# Editing a minibinder against a bacterial four helix bundle protein

Target sequence: MPETKKPIRSFRDLDVYQNAYKAMLIVHKQILPKLPQHEKFDLFDQLSRSTKAVPRLITEGYTKKHQKAGFQKYIDDAHTESNETIVGLEQCKDLYNIESGLCDQLVDSYDKISRQLFNLAEAWDKFTNRRRTSPPSNDTRGADEQRITT

Starting binder: MTLLERIKVLMDEAFEAGDDLGSAEVRFLLRDAAEEAAEGGLLEEVVEEMSEWIGERSPEYKDEVEEIKNAEVVTVETVEKLIEIIAKIIEKN

A model of the two together, with the target as the first chain:
Amino acid sequence: MPETKKPIRSFRDLDVYQNAYKAMLIVHKQILPKLPQHEKFDLFDQLSRSTKAVPRLITEGYTKKHQKAGFQKYIDDAHTESNETIVGLEQCKDLYNIESGLCDQLVDSYDKISRQLFNLAEAWDKFTNRRRTSPPSNDTRGADEQRITT
Amino acid sequence: MTLLERIKVLMDEAFEAGDDLGSAEVRFLLRDAAEEAAEGGLLEEVVEEMSEWIGERSPEYKDEVEEIKNAEVVTVETVEKLIEIIAKIIEKN
């Protein structure tokens, strides 16, 4: 049976976005308030920022998908923030015994989010990156290391 | 790779990735490819590639695919109908 209406195309349609947003809400409602006050500008701040960054970076990648490397860059950054969130949750559990069962569940959720982001970025890279042929770039990134890929 | 080769790789990798690449992501990726196909005048070729892929993996959709292929005019909507079938196949895998 064909669908009777066109789906709305939005970053909100992505399963990885929905998963990241739901996990972020749980971390902010159930984990962050239980951190001790001395972590307010350290672990609390780090975890608050990384959990909010994941859905934001997915949205930016979605919005910039037509720019060269735009989608890839932001999805790769979201993947990094997801992995940092895993470390932050493990720190909440290991340092303070905060909601150990829930932290384990959230780590599993972010592990799935990380795999989704990795696979999405890899698929996008293969879809667009293989057409890119560029001469050696004249731009400078301040780094002298040029990776040689085989 | 040609557009058709990229579309095939995309479908194959989505099928093998299991639940780590969700059906919404598959739709997103394939719809982007369909837009490129329309701009390049390749919609009929994409319909054939997708129909072949579906037939290889899920013959239960054979009649639905043939109905879609018999449309008067091949459009992006034709390809989107096939994308929905592909997403279901990946979802059930």

Every structure and every effect on binding described here is a computer prediction, and none has been measured.

## Trial 1: A33→E

With A33→E in helix 2, the binder is predicted to bind worse. The alanine has no steady contact with the target, and the glutamate only grazes target F127, while binder L21 loses touch with target N119. A charge beside an aromatic ring, with no partner to offset it, is probably a poor fit. The starting design remains the parent sequence.

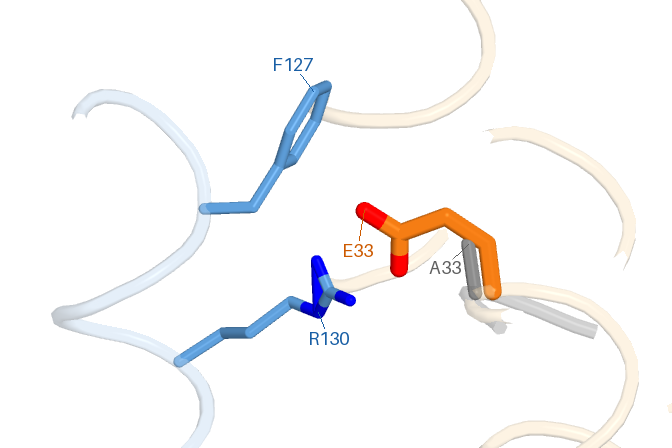
A33→E beside target F127 and R130, with the old side chain in gray, the new one in orange and target residues in blue. Throughout, dashed lines are the polar contacts of just the one model drawn; the text goes by what most predictions agree on, which may be fewer bonds.

## Trial 2: D32→H

One position earlier in the helix, D32→H is predicted to bind better. The aspartate rests against target W124 alone, whereas the histidine also reaches F127 and T128. A largely neutral ring plausibly suits this aromatic patch better than a carboxylate, which is costly to pull out of water.

Elsewhere, binder I7 meets target F127, and the backbones of binder D20 and A24 form hydrogen bonds to target N119 and D15. Target R9 loses both a salt bridge with binder E80 and a like-charge encounter with binder R31. D32→H becomes part of the parent sequence.

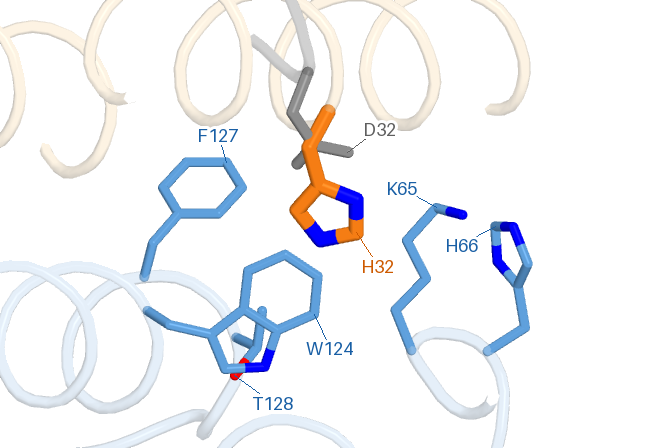
D32→H with target K65, H66, W124, F127 and T128.

## Trial 3: R6→Q

The design carrying R6→Q, in helix 1, is predicted to bind much worse. The arginine lies against target F127 and hydrogen bonds to its backbone. Glutamine still touches the ring, but bonds to the backbone of K126 instead. Binder I7 comes away from target F127, and binder L21 from target L120. The shorter polar side chain may support this end of the interface less well, and R6 stays.

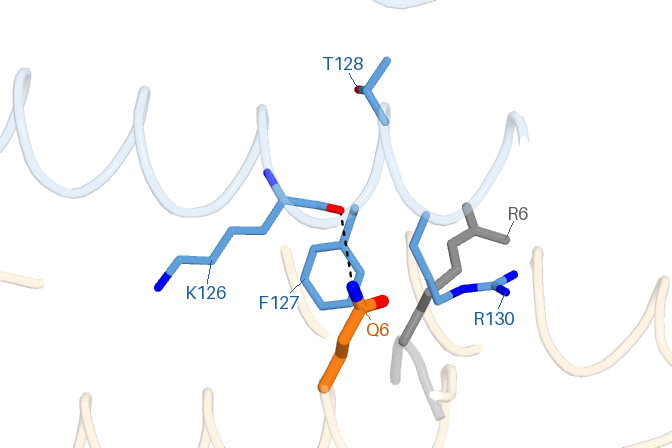
R6→Q with target K126, F127, T128 and R130.

## Trial 4: D20→A

Predicted binding is far worse after D20→A, in the loop between binder helices 1 and 2. The aspartate sits against target R115 and forms a salt bridge with it. Alanine keeps only the main-chain hydrogen bond to target N119, which needs no particular side chain. Next door, binder D19 loses its salt bridge and hydrogen bond to target K112. The acidic loop seems to grip this basic patch as a unit, so the aspartate is retained.

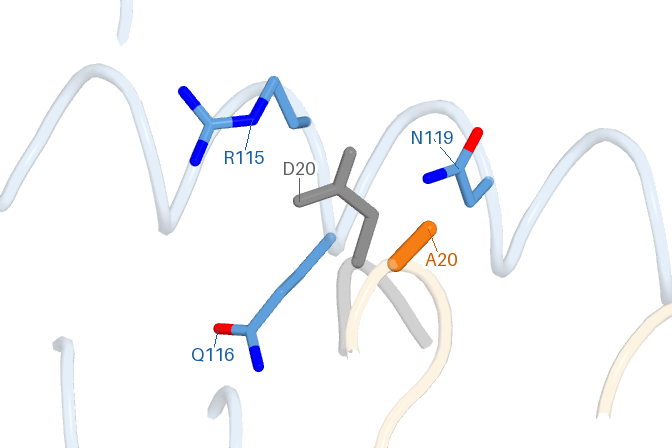
D20→A near target R115, Q116 and N119.

## Trial 5: R6→E

Reversing a charge in helix 1 with R6→E gives a design predicted to bind worse. Glutamate touches target K126 and F127 but lacks the arginine's hydrogen bond to the F127 backbone. Binder H32 gains a hydrogen bond to target T128, while the salt bridge from binder E13 to target K126 disappears. Again a shorter polar residue falls short, though the contacts do not explain why glutamate costs less than glutamine. The parent sequence is unchanged.

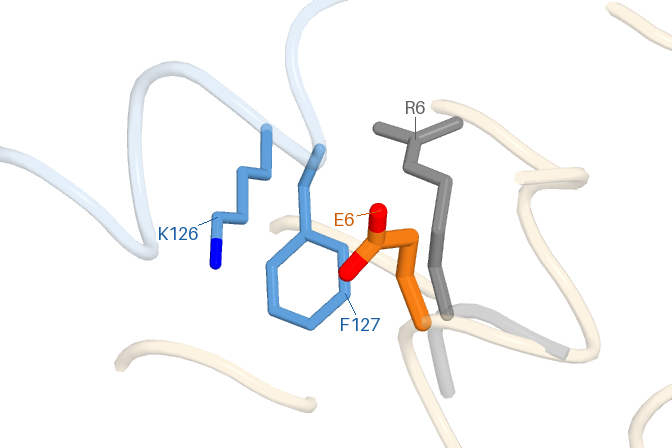
R6→E with target K126 and F127, the old binder overlaid on the new pose.

## Trial 6: D19→Y

The loop edit D19→Y is predicted to bind much worse. D19 pairs with the charge of target K112, and its backbone hydrogen bonds to K112 and Q116. Tyrosine does none of this and merely brushes A123 and K126, farther along the target helix. The backbone bonds from binder D20 and A24 to target N119 and D15 also go. Trading a small anion for a bulky ring appears to unseat the loop, and the edit is dropped.

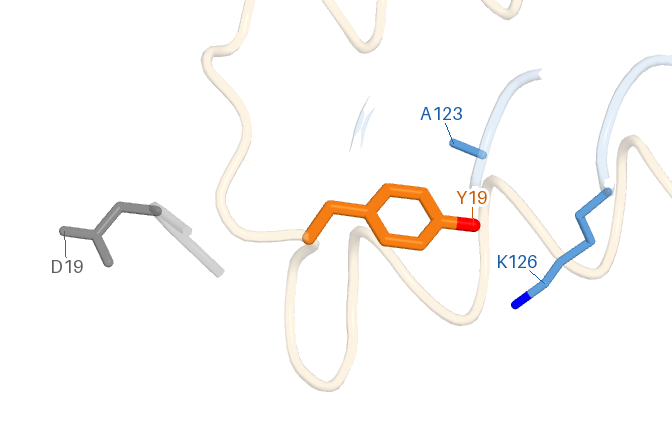
D19→Y with target A123 and K126, the old binder overlaid on the new pose.

## Trial 7: R6→L

With R6→L, the binder is predicted to bind about as well as the parent sequence. Leucine cannot make the arginine's hydrogen bond, but it nestles against target K126, F127 and R130. Around it, binder L10 takes up contact with target F127 as L3 and I7 let go.

Neither the positive charge nor the hydrogen bond therefore looks essential. Leucine and the long stem of arginine both offer nonpolar surface to the ring, which may be what glutamine and glutamate supply less well. With no clear gain, R6 remains.

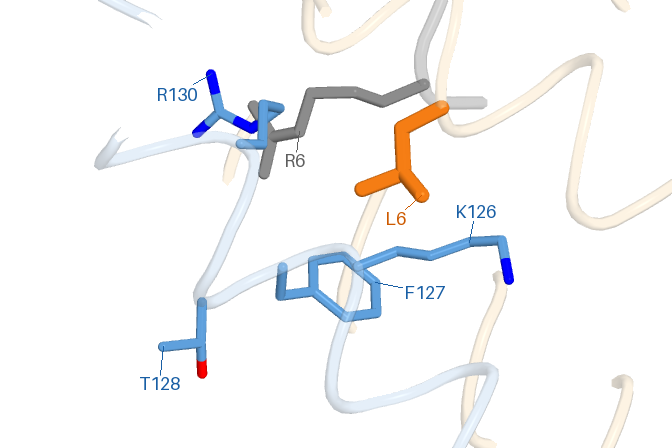
R6→L with target K126, F127, T128 and R130.

## Trial 8: L21→K

L21→K, in the same loop as D19 and D20, is predicted to bind far worse. Leucine leans on target N119 and L120, while lysine finds no lasting contact, and the whole binder shifts. New salt bridges form from binder E13 and E36 to target R130 and R131, but binder D19 loses its hold on target K112. A charged side chain likely cannot stand in for a hydrophobic anchor here. The parent sequence keeps its leucine.

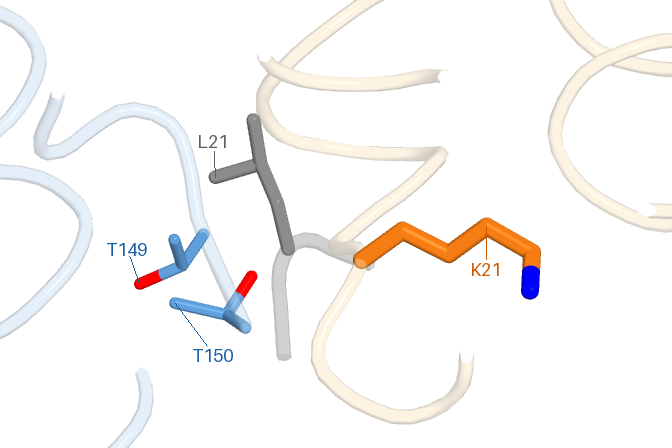
L21→K with target T149 and T150, the old binder overlaid on the new pose.

## Trial 9: A33→F

Putting a ring into helix 2 with A33→F leaves the design predicted to bind much worse. In the parent sequence, which now carries H32, the alanine already touches target F127, and phenylalanine reaches nothing more. Binder V9 and L10 replace L3 and I7 against that target ring, and binder D19 loses its hydrogen bond to target K112. Since both a charged and an aromatic replacement do worse, this position probably has little room to spare. A33 stays.

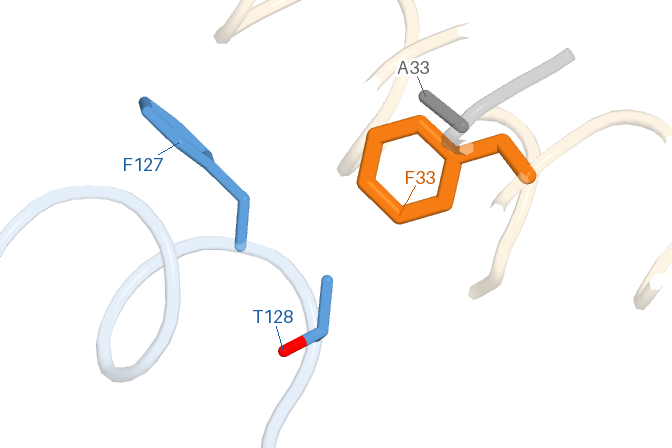
A33→F beside target F127 and T128.

## Trial 10: D19→W

D19→W is predicted to bind far worse than the parent sequence. Tryptophan settles against target A123, giving up the aspartate's links to K112 and Q116. The backbone of binder D20 releases target N119, and those of binder S23 and A24 release target D15. As with tyrosine, a large ring seems unable to make up for the lost charge pair and the hydrogen bonds around it. The edit is not kept.

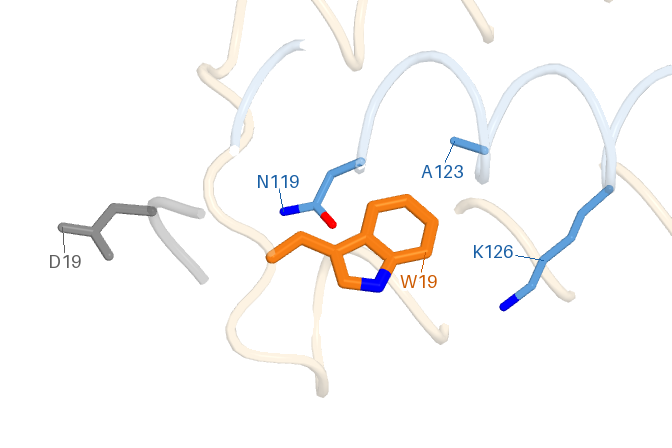
D19→W with target N119, A123 and K126, the old binder overlaid on the new pose.

## Trial 11: E84→N

Over in helix 5, E84→N is predicted to bind better. The glutamate has no consistent contact, while the shorter, neutral asparagine rests against K5 in the target's N-terminal loop. At the other end of the interface, binder M1 forms a main-chain hydrogen bond with the backbone of target R130, and binder R6 meets target R131 despite their like charges. The salt bridge from binder E13 to target K126 is lost.

Losing an acid near a lysine is not an obvious improvement, so the benefit may come from a subtle resettling of the binder. E84→N joins D32→H in the parent sequence.

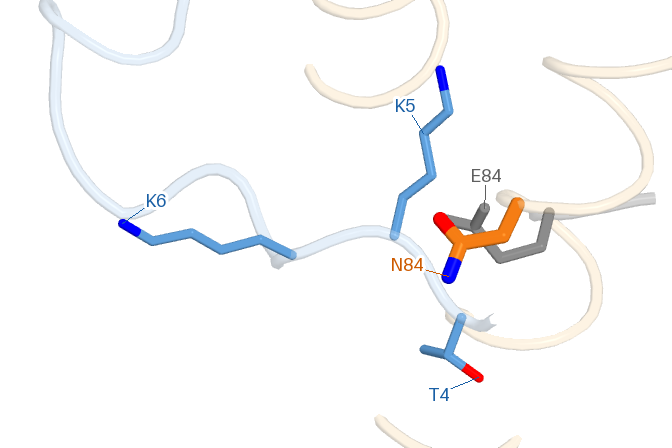
E84→N near target T4, K5 and K6.

## Trial 12: F28→L

The helix 2 edit F28→L is predicted to bind much worse. Phenylalanine sits among target L14, Y62, K65, F71 and W124. Leucine reaches most of these too, but exchanges L14 for I8, and binder M1 and R6 lose contact with target R130. Similar neighbours need not mean a similar fit: a broad, flat ring probably fills this aromatic pocket better than a smaller branched chain. F28 is retained.

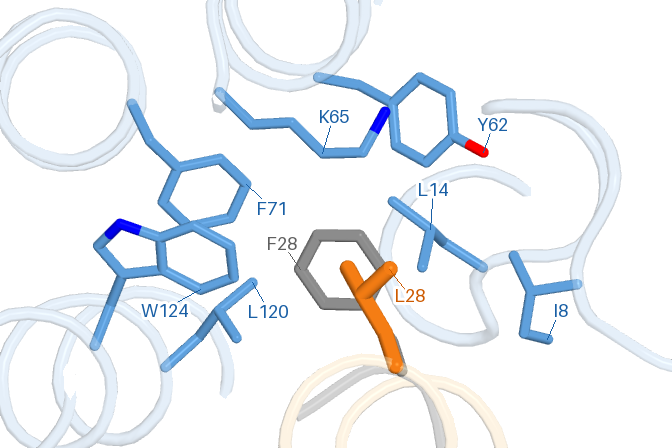
F28→L among target I8, L14, Y62, K65, F71, L120 and W124.

## Trial 13: R27→Q

Also in helix 2, R27→Q yields a design predicted to bind far worse. Arginine runs alongside target K5 and I8 and hydrogen bonds to the backbone of K6. Glutamine removes the like-charge pairing with K5, but retains only the I8 contact. The arginine's reach and hydrogen bond apparently outweigh any repulsion, so it stays.

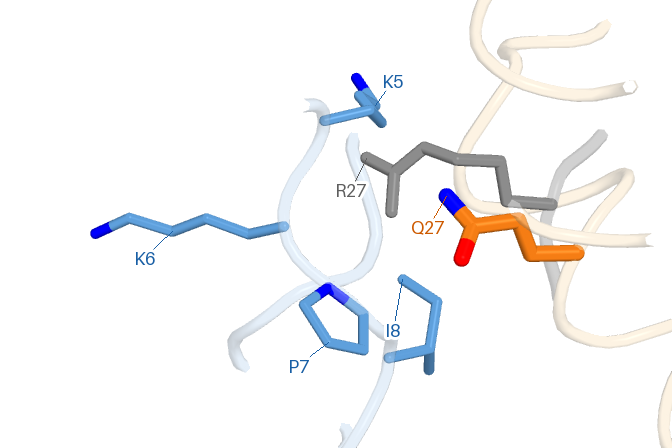
R27→Q along target K5, K6, P7 and I8.

## Trial 14: L3→Y

Near the start of helix 1, L3→Y is predicted to bind much worse. Both side chains touch target F127, but with tyrosine the binder changes position, and its M1 and R6 part from target R130. The larger ring may not fit where leucine does, echoing A33→F against the same target residue. The parent sequence keeps L3.

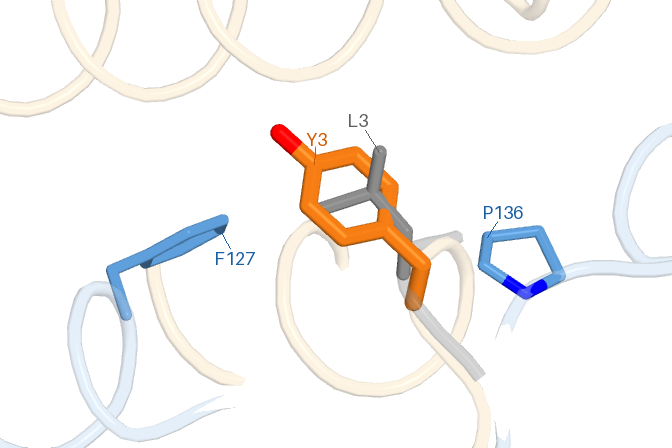
L3→Y with target F127 and P136, the old binder overlaid on the new pose.

## Trial 15: K88→R

Predicted binding is essentially unchanged by K88→R in helix 5. Lysine touches target P2, whereas arginine makes no stable contact, suggesting that this peripheral interaction contributes little. The edit is not carried forward.

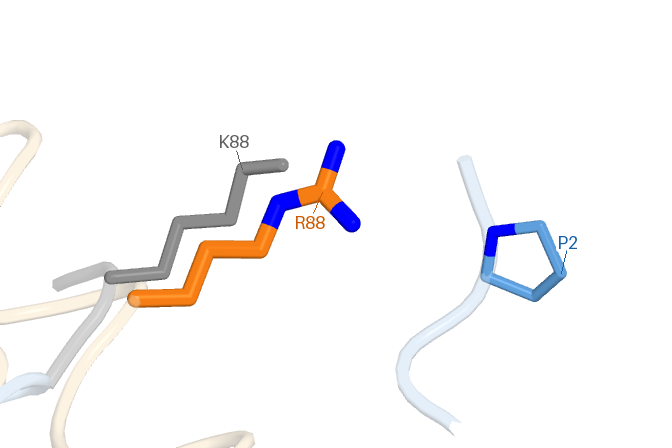
K88→R near target P2.

## Trial 16: E25→M

With E25→M in helix 2, the design is predicted to bind far worse. Glutamate tucks against target L14, D15, V16 and L120, and hydrogen bonds to the backbones of D15 and V16, despite the nearby negative charge of D15. Methionine touches only A123, and binder D19 loses its links to target K112 and Q116. The carboxylate likely acts as an anchor by accepting hydrogen bonds from backbone NH groups, which methionine does poorly. E25 remains.

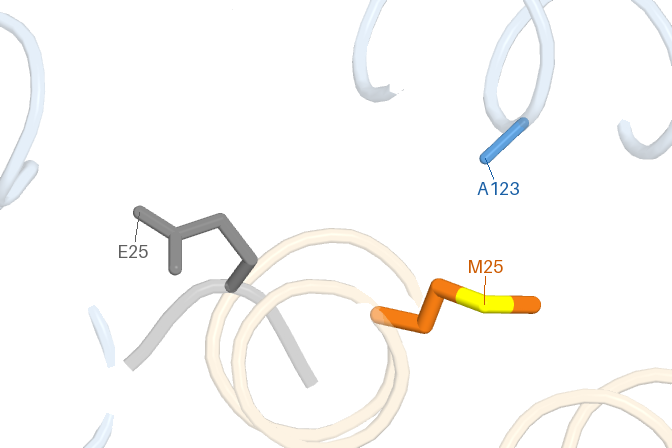
E25→M with target A123, the old binder overlaid on the new pose.

## Trial 17: E64→I

In helix 4, E64→I is predicted to bind about the same. Glutamate touches target M1 and P2, and isoleucine only P2. The tip of the target chain seems fairly indifferent to this swap from charged to hydrophobic, and the parent sequence stands.

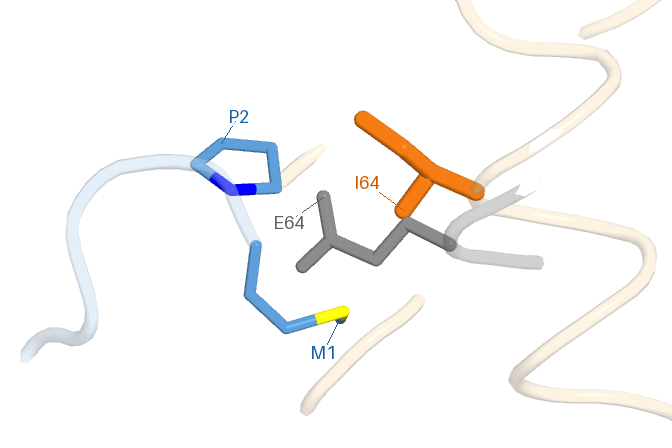
E64→I near target M1 and P2.

## The best design

The best design carries D32→H/E84→N. It is predicted to bind far better than the starting binder, with a confidently modelled interface.

Final sequence: MTLLERIKVLMDEAFEAGDDLGSAEVRFLLRHAAEEAAEGGLLEEVVEEMSEWIGERSPEYKDEVEEIKNAEVVTVETVEKLINIIAKIIEKN

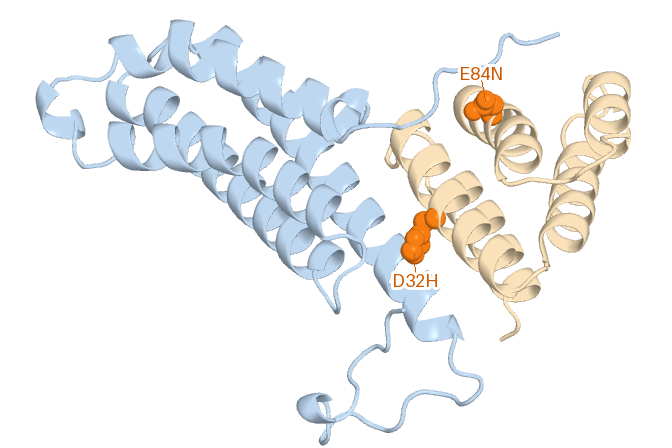
The final complex, with the target in pale blue, the binder in pale orange and the side chains that differ from the start as orange spheres.

## What this target wants from a binder

The predictions favor a hydrophobic centre. Binder position 28 wants an aromatic ring for the pocket lined by target L14, Y62, F71 and W124, and position 21 a nonpolar side chain against target L120. At position 32, histidine suits target W124 and F127 better than aspartate. Around target F127, the preference is for leucine at binder position 3, arginine or leucine at 6, and a small alanine at 33.

Specific polar anchors surround that centre. Binder D19 and D20 meet target K112 and R115, binder E25 holds the backbone of target D15 and V16, and binder R27 reaches the backbone of target K6. Toward the rim, asparagine is favored over glutamate at binder position 84, while the swaps at 64 and 88 make little difference.

The predictions argue against large rings at binder positions 3, 19 and 33, lysine at 21, glutamate at 33, and shorter polar residues at 6. They also warn against replacing a charged residue just because a like charge sits nearby: check first whether it is hydrogen bonding to the target's backbone.